# A nanobody on the helical face of a fungal thioesterase domain

The surface this nanobody covers is mostly helix. It lies near the N-terminus of a thioesterase domain-containing protein from Tremellales, where small and hydrophobic side chains mix with hydroxyls and charges, bordered by loops from later in the chain. All structures and binding effects here are computed predictions, and none has been measured.

Target sequence: MKPTAEQEALWQSVATMAVYGRDAVRTMRLIETDEVPKADDRGRRRVEGYTIAWEGRVLEDWTNIVGTLHGAASAWIVDTCTSAAMVAIHTDTFWGPPMMAGMTLSMELQYLHAAPLGTKLKIAVTILKCTETLAILRCEITDLETGKLFVVGNHLKTWKPLKAKL

Starting nanobody, 115 residues: QVQLQESGGGLVQPGGSLRLSCAASGSISSILVWGWYRQPPGKQREWVATINNDDDIYYADSVKGRFAISRDNAKNTVYLQMNDLKPEDTAVYYCNATNFGRLSWGQGTQVTVSS

A model of the two together, with the target as the first chain:
Amino acid sequence: MKPTAEQEALWQSVATMAVYGRDAVRTMRLIETDEVPKADDRGRRRVEGYTIAWEGRVLEDWTNIVGTLHGAASAWIVDTCTSAAMVAIHTDTFWGPPMMAGMTLSMELQYLHAAPLGTKLKIAVTILKCTETLAILRCEITDLETGKLFVVGNHLKTWKPLKAKL
Amino acid sequence: QVQLQESGGGLVQPGGSLRLSCAASGSISSILVWGWYRQPPGKQREWVATINNDDDIYYADSVKGRFAISRDNAKNTVYLQMNDLKPEDTAVYYCNATNFGRLSWGQGTQVTVSS
Repeated sequence: MKPTAEQEALWQSVATMAVYGRDAVRTMRLIETDEVPKADDRGRRRVEGYTIAWEGRVLEDWTNIVGTLHGAASAWIVDTCTSAAMVAIHTDTFWGPPMMAGMTLSMELQYLHAAPLGTKLKIAVTILKCTETLAILRCEITDLETGKLFVVGNHLKTWKPLKAKL
Repeated sequence: QVQLQESGGGLVQPGGSLRLSCAASGSISSILVWGWYRQPPGKQREWVATINNDDDIYYADSVKGRFAISRDNAKNTVYLQMNDLKPEDTAVYYCNATNFGRLSWGQGTQVTVSS
């Protein structure tokens, strides 16, 4: 589904605050997102299965010496986009401030095919599991035009909830 | 809560200029990112420009080199200087402020570029 103005503005806020990788983030565009599940009375959401996707490109400064997407750049993409997915579904009391998107506990990538310089990428994130303190996200980097799978990432994140307002 | 009010819209000929203003009130000390968005007739609202508290500035490709975003902390106001206006710039322009993922929108100001 196409992003709403609210979803686009939230992405632009994240992208505007970026320091590491800002040139790449600047070129990424939010292209697909599920409707964000309704929050309950405590500000929590049931987000398992939520998907969100970006368009990107293999930039010259992000290639390895043979002209394909650098493995470290792929890791950065997975980290950035899975974190942005958590921002997309947050509330004030569920994966929210001050520790927006929580912290990384572990991240694992499988590099399946090389993505040449200039390739248009689809970066798709799915939330597999999300509790008040733990999230498991899957990220797939594919060729936007052909669907060829380049990289699969799994990201385990943790978050410390804020004390509930009385 | 942040309240935003845009002003400065109007009718202008192609090649002309306008300066939009967005004044903020309320919980303004926590704003991290300011933005301008626009909604052309019959289209979805689209991003135009953003600026953060470190004055890092970003523009959509369609306005780069023609539009300039700036802010005045003393007046709690963000501006959009629009030069070399084209008919495709016709839209309602909205100001946006973001604070720890919480979004605030203004009510919009109409810009019409027509000969």

Residues are numbered sequentially along each chain, without an antibody numbering scheme. Mutations always belong to the binder. Each design is made from, and compared with, the best one so far, called the reference.

## Design 1: I57T, N99T and G101S

So if I introduce I57T in CDR2, with N99T and G101S in CDR3, does binding go down?

Prediction: Yes, it drops sharply.

Binder I57 and N99 have no steady contact with the target, and G101 only grazes target L10, H90 and M100. Yet the variant cannot be placed on the target with confidence. The contacts do not explain so large a loss, and we keep the starting design.

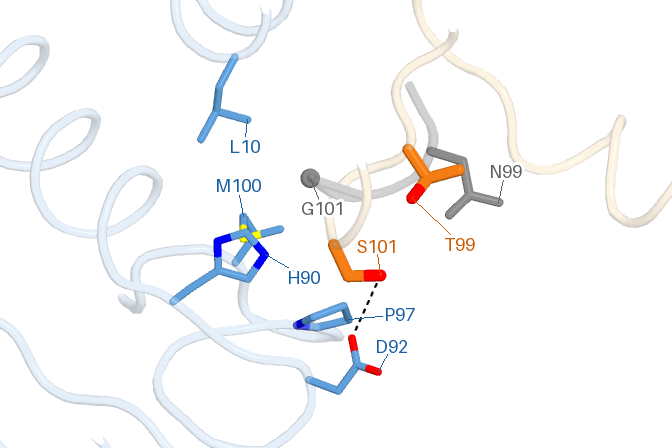
G101S and N99T with target L10, H90, D92, P97 and M100, showing old side chains in gray, new ones in orange and target residues in blue. In every panel, a dashed line is a polar contact in that particular model; the text follows the consensus of the predictions, so the two can differ.

## Design 2: I57T and N99T

Does the variant with only I57T and N99T bind less well than the reference?

Prediction: Yes, far less well.

Again no reliable pose emerges, so the loss does not require G101S. Neither mutated residue holds the target directly. They may help shape their loops, but we cannot tell which change matters. The reference stays.

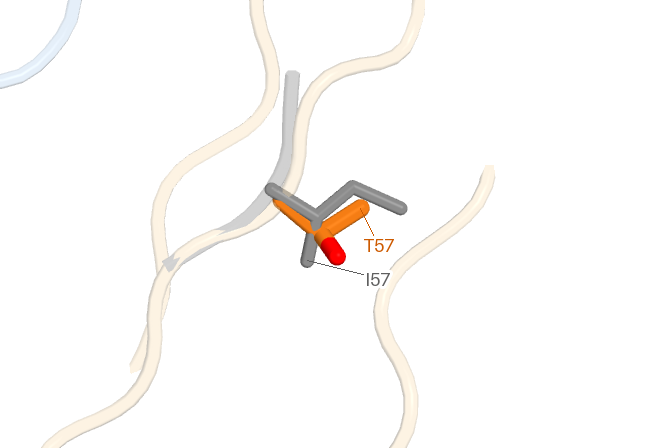
I57T, with the variant laid onto the earlier pose and no target residue close enough to draw.

## Design 3: T50I and L103R

What is the consequence for binding of T50I in CDR2 and L103R in CDR3?

Prediction: Greatly reduced binding.

Binder T50 hydrogen-bonds to target T16 and rests against it, while binder L103 lies on target E6, A9 and L10. Isoleucine has no hydroxyl for that bond, and arginine brings charge to a partly nonpolar patch. Either could explain why the pose becomes uncertain. Neither is kept.

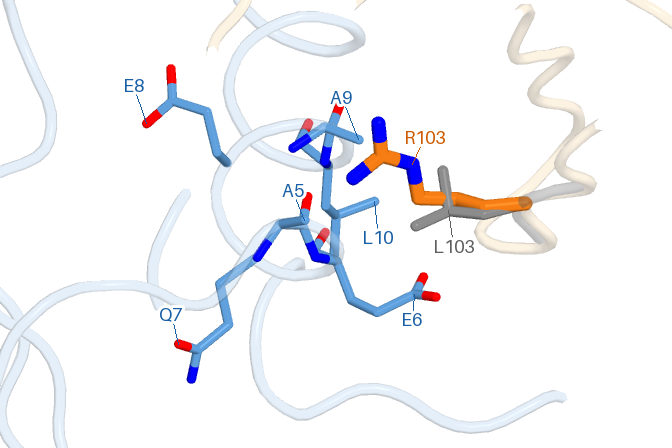
L103R laid onto the earlier pose, beside target residues A5 through L10.

## Design 4: T50L and T98K

Is the variant with T50L and the CDR3 mutation T98K going to bind worse?

Prediction: Yes, much worse.

Leucine also removes the hydroxyl that bonds to target T16. Meanwhile, a long, charged lysine replaces the small threonine against target S13. With no trustworthy pose to inspect, lost hydrogen bonding and a poorly accommodated charge are both plausible causes. The reference is unchanged.

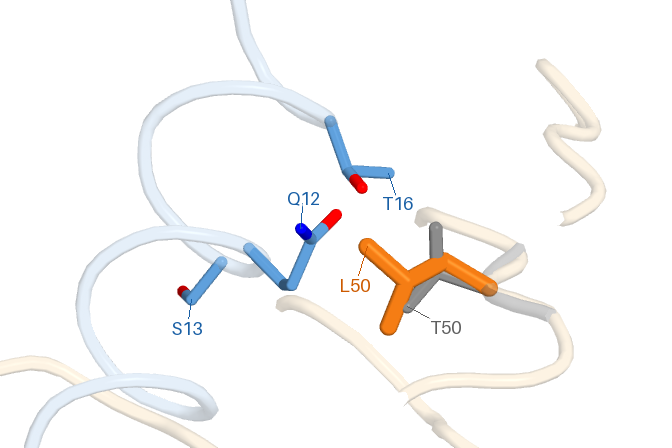
T50L laid onto the earlier pose, with target Q12, S13 and T16.

## Design 5: F100L and L103H

So if I put F100L and L103H into CDR3, does binding fall?

Prediction: Yes, it falls steeply.

In the reference, binder F100 leans on target P97, and binder L103 covers target E6, A9 and L10. One mutation shrinks a hydrophobic side chain and the other makes one more polar. CDR3 may lose too much nonpolar contact, though the modelled placement is too uncertain to confirm it. We discard both.

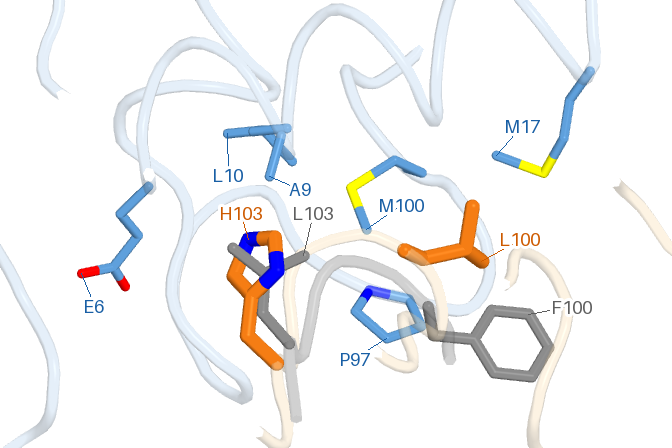
F100L and L103H with target E6, A9, L10, M17, P97 and M100.

## Design 6: W34Q and Y58N

Does the variant with W34Q in CDR1 and Y58N in CDR2 bind less well than the reference?

Prediction: No, it binds far better.

Binder position 34 has no steady target contact before or after. At position 58, tyrosine lies against target T16 and R26, whereas the smaller asparagine keeps only R26. The gains appear elsewhere: the backbone of binder I57 hydrogen-bonds to target R26, and binder F100 gains a backbone hydrogen bond to target H90 and packing against target M100.

Removing two bulky rings may let the nanobody settle differently, but neither mutation can take the credit alone. Both enter the new reference.

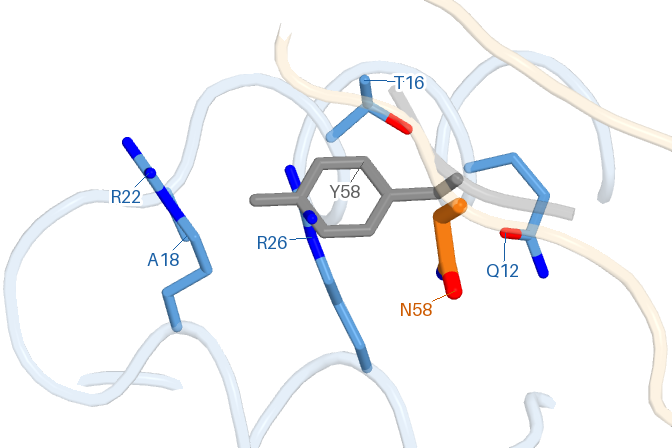
Y58N with target Q12, T16, A18, R22 and R26.

## Design 7: T50N, N58S and L103F

What do T50N, N58S and L103F together do to binding?

Prediction: They reduce it greatly.

Three contacts are disturbed at once: binder T50 with target T16, binder N58 with target R26, and binder L103 with target E6 and A9. No dependable pose results. Asparagine can form hydrogen bonds, so if position 50 is responsible, threonine's compact shape may matter along with its hydroxyl. We stay with design 6.

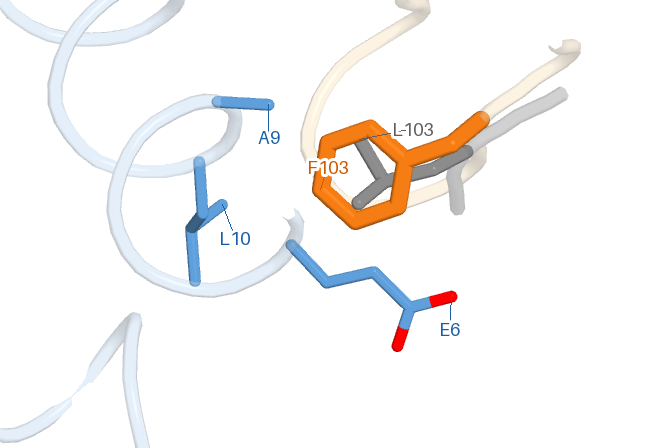
L103F beside target E6, A9 and L10.

## Design 8: V33T and R102D

Is the variant with V33T in CDR1 and R102D in CDR3 going to bind worse?

Prediction: Yes, worse.

Binder V33 sits against target S13, T16 and M17. Threonine, similar in shape, adds a hydrogen bond to S13 but gives up T16, and binder T50 loses its own bond to T16. A new hydrogen bond need not be a net gain.

Binder R102, paired with target D92 in the starting design, has no steady partner in this reference, and neither does its replacement. The charge reversal could still contribute. Neither mutation is kept.

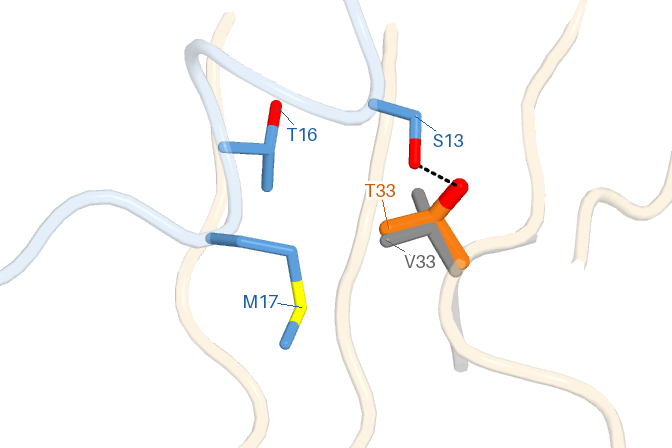
V33T with target S13, T16 and M17.

## Design 9: L32R and N52D

So if I introduce L32R in CDR1 and N52D in CDR2, does binding go down?

Prediction: Yes, it drops.

Arginine at binder position 32 makes fuller contact with target M17 than leucine does. However, binder N52 hydrogen-bonds to the backbone of target T16, and aspartate merely rests against that residue. Asparagine's amide can donate a hydrogen to a backbone carbonyl, which a carboxylate cannot, so this is a likely cost. The reference stands.

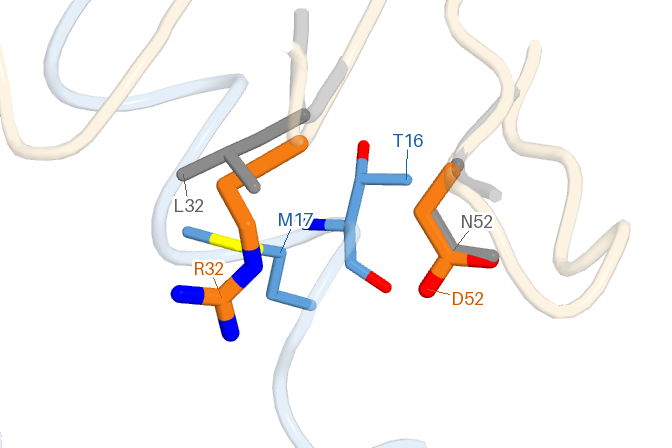
N52D and L32R beside target T16 and M17.

## Design 10: D56E and R102H

Does the variant with D56E in CDR2 and R102H bind less well than the reference?

Prediction: Yes, less well.

Glutamate preserves the salt bridge from binder position 56 to target R22 and adds packing against it. Histidine at 102 just brushes target D92, while binder W105, in the framework, loses contact with target A5. These modest shifts do not clearly explain the decline. We keep design 6.

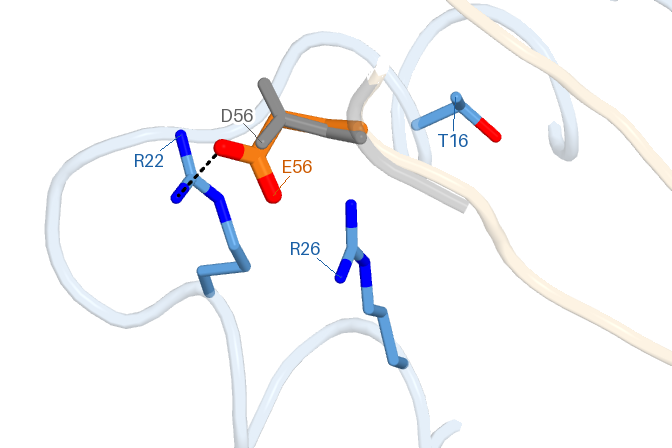
D56E with target T16, R22 and R26.

## Design 11: D56R and G101S

What happens to binding with D56R and G101S?

Prediction: It is enhanced.

Arginine at binder position 56 gives up the salt bridge and puts a positive charge near target R22, ordinarily a penalty. But it also reaches target V19, and binder N58 gains hydrogen bonds to target T16 and R26. Binder S101 lightly touches target H90 and D92, where glycine grazed L10 and H90.

The new packing and hydrogen bonds may outweigh the repulsion, although the two mutations are not separated. Both are carried into the new reference.

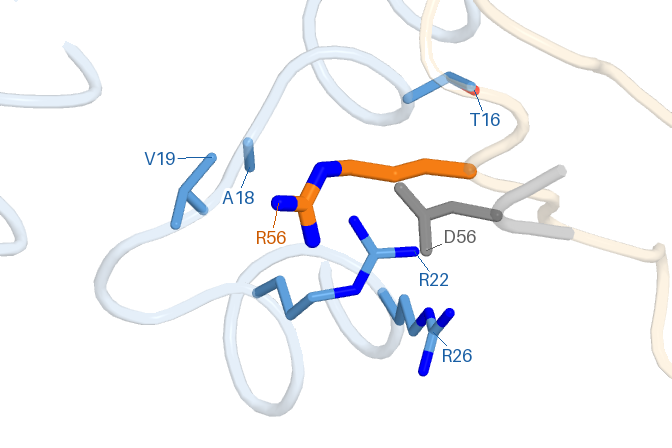
D56R with target T16, A18, V19, R22 and R26.

## Design 12: L32N, N58F and F100L

Is the variant with L32N, N58F and F100L going to bind worse?

Prediction: Yes, far worse.

Binder L32 scarcely meets target M17, but the other two positions are heavily engaged. Phenylalanine cannot reproduce the hydrogen bonds from binder N58 to target T16 and R26. Binder F100 now nestles among target L10, S13, V14, M17 and M100, a mostly hydrophobic patch that leucine may fill less well. The variant finds no convincing pose, and design 11 remains the reference.

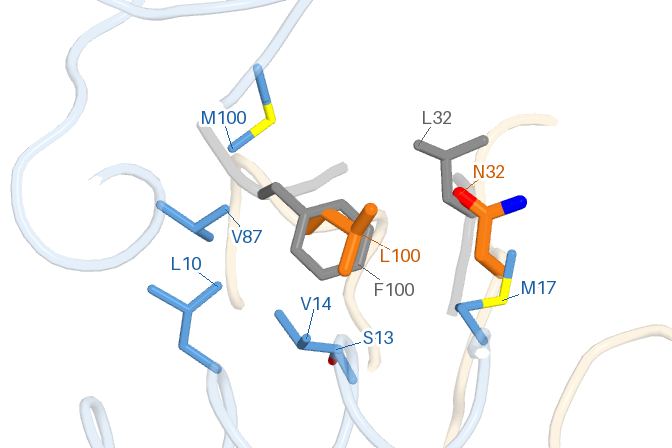
F100L and L32N with target L10, S13, V14, M17, V87 and M100.

## Design 13: V33T, N99T and F100P

So if I combine V33T, N99T and F100P, does binding weaken?

Prediction: Yes, it weakens.

Proline at binder position 100 leaves the hydrophobic patch and touches target P97 instead. As in design 8, binder T33 bonds to target S13 while both it and binder T50 lose interactions with target T16. Binder position 99 still has no steady contact. Binder T98 gains packing on target S13, evidently too little to compensate. None of the three is kept.

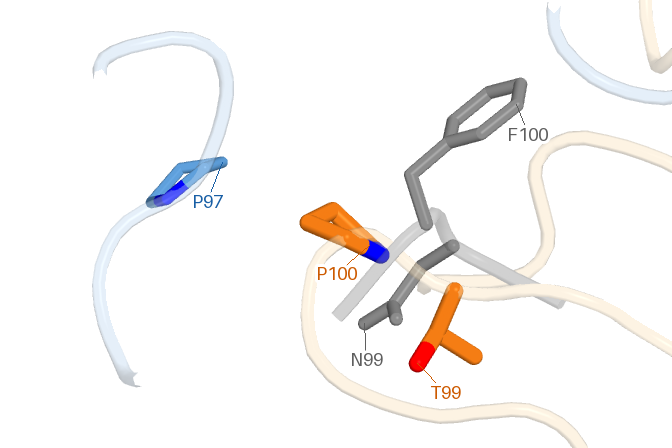
F100P and N99T with target P97, the old binder laid onto the new pose.

## Design 14: S29G, L32K and T98H

Does the variant with S29G and L32K in CDR1, plus T98H, bind less well than the reference?

Prediction: No, it binds better.

Binder position 29 stays clear of the target, and lysine at 32 only skims target M17, as leucine did. The visible change is at 98, where threonine hardly reaches target S13 but histidine lies against A9, L10 and S13. A flat ring covering more of the helix is a plausible source of the gain, though it is not tested alone. All three join the new reference.

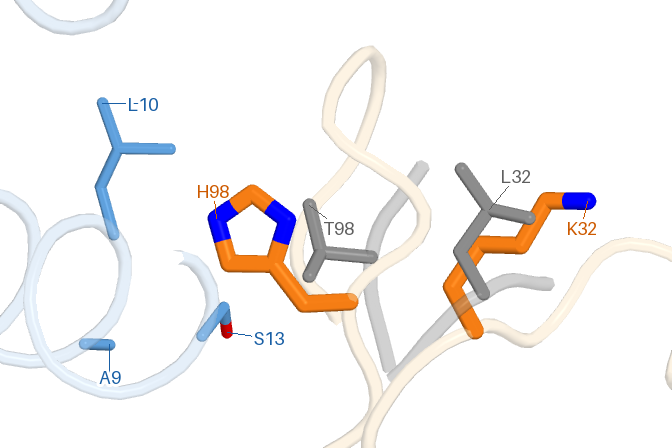
T98H and L32K, with target A9, L10 and S13.

## Design 15: N58K and F100I

How do N58K and F100I affect binding?

Prediction: They reduce it greatly.

In this reference, binder N58 hydrogen-bonds to target T16, R22, R26 and the backbone of A15. Lysine trades that network for a bond to target Q12 and packing on T16 and R26, bringing more positive charge toward the arginines. Isoleucine at 100 keeps much of the hydrophobic patch but loses target V14 and the backbone bond to target H90.

Binder V33 and T50 also lose interactions with target T16, and binder N52 loses target M17. A new bond from binder R56 to the backbone of target A18 apparently cannot offset all this. The reference stays.

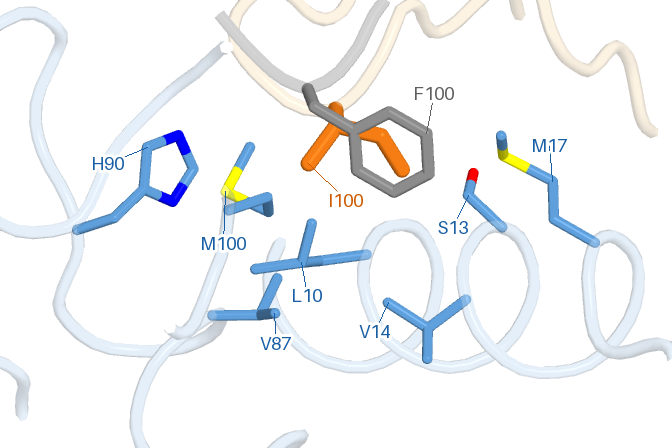
F100I with target L10, S13, V14, M17, V87, H90 and M100.

## What this target wants from a binder

The best design is design 14, carrying S29G, L32K, W34Q, D56R, Y58N, T98H and G101S. Its interface is modelled with confidence, and it is predicted to bind far better than the start.

Final sequence: QVQLQESGGGLVQPGGSLRLSCAASGSIGSIKVQGWYRQPPGKQREWVATINNDDRINYADSVKGRFAISRDNAKNTVYLQMNDLKPEDTAVYYCNAHNFSRLSWGQGTQVTVSS

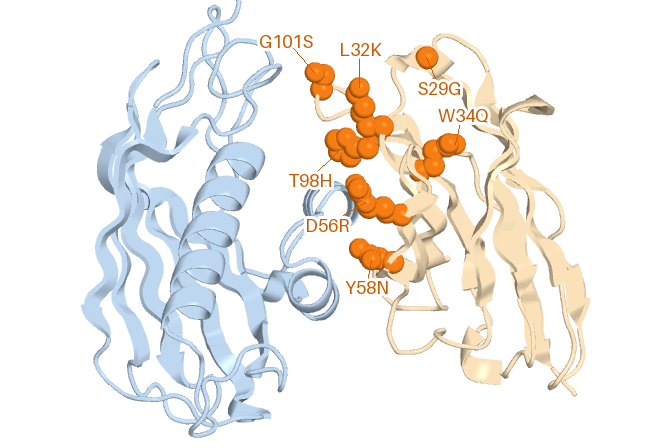
The final complex, with the target in pale blue, the binder in pale orange and side chains that differ from the start as orange spheres.

Around target T16, the predictions favor compact polar side chains in CDR2: T50 for its hydroxyl, N52 to bond to the target backbone, and N58 to link A15, T16, R22 and R26. Nonpolar binder V33 packs alongside. Binder R56 reaches target V19, and a salt bridge to target R22 appears dispensable.

In CDR3, they favor rings: F100 in the patch formed by target L10, V14, M17 and M100, and H98 against target A9, L10 and S13. Binder S101 hydrogen-bonds to target D92. Binder L103 covers target E6 and A9, while framework residues Y37, R45, W47 and W105 rest along target A5, A9 and Q12.

The predictions argue against replacing binder T50 or L103, shrinking F100, putting a large side chain at 58, or trading interactions with target T16 for a bond elsewhere. Even I57 and N99, without steady contacts at the start, tolerate a joint change poorly. Because every design combines mutations, these preferences for individual positions remain inferences.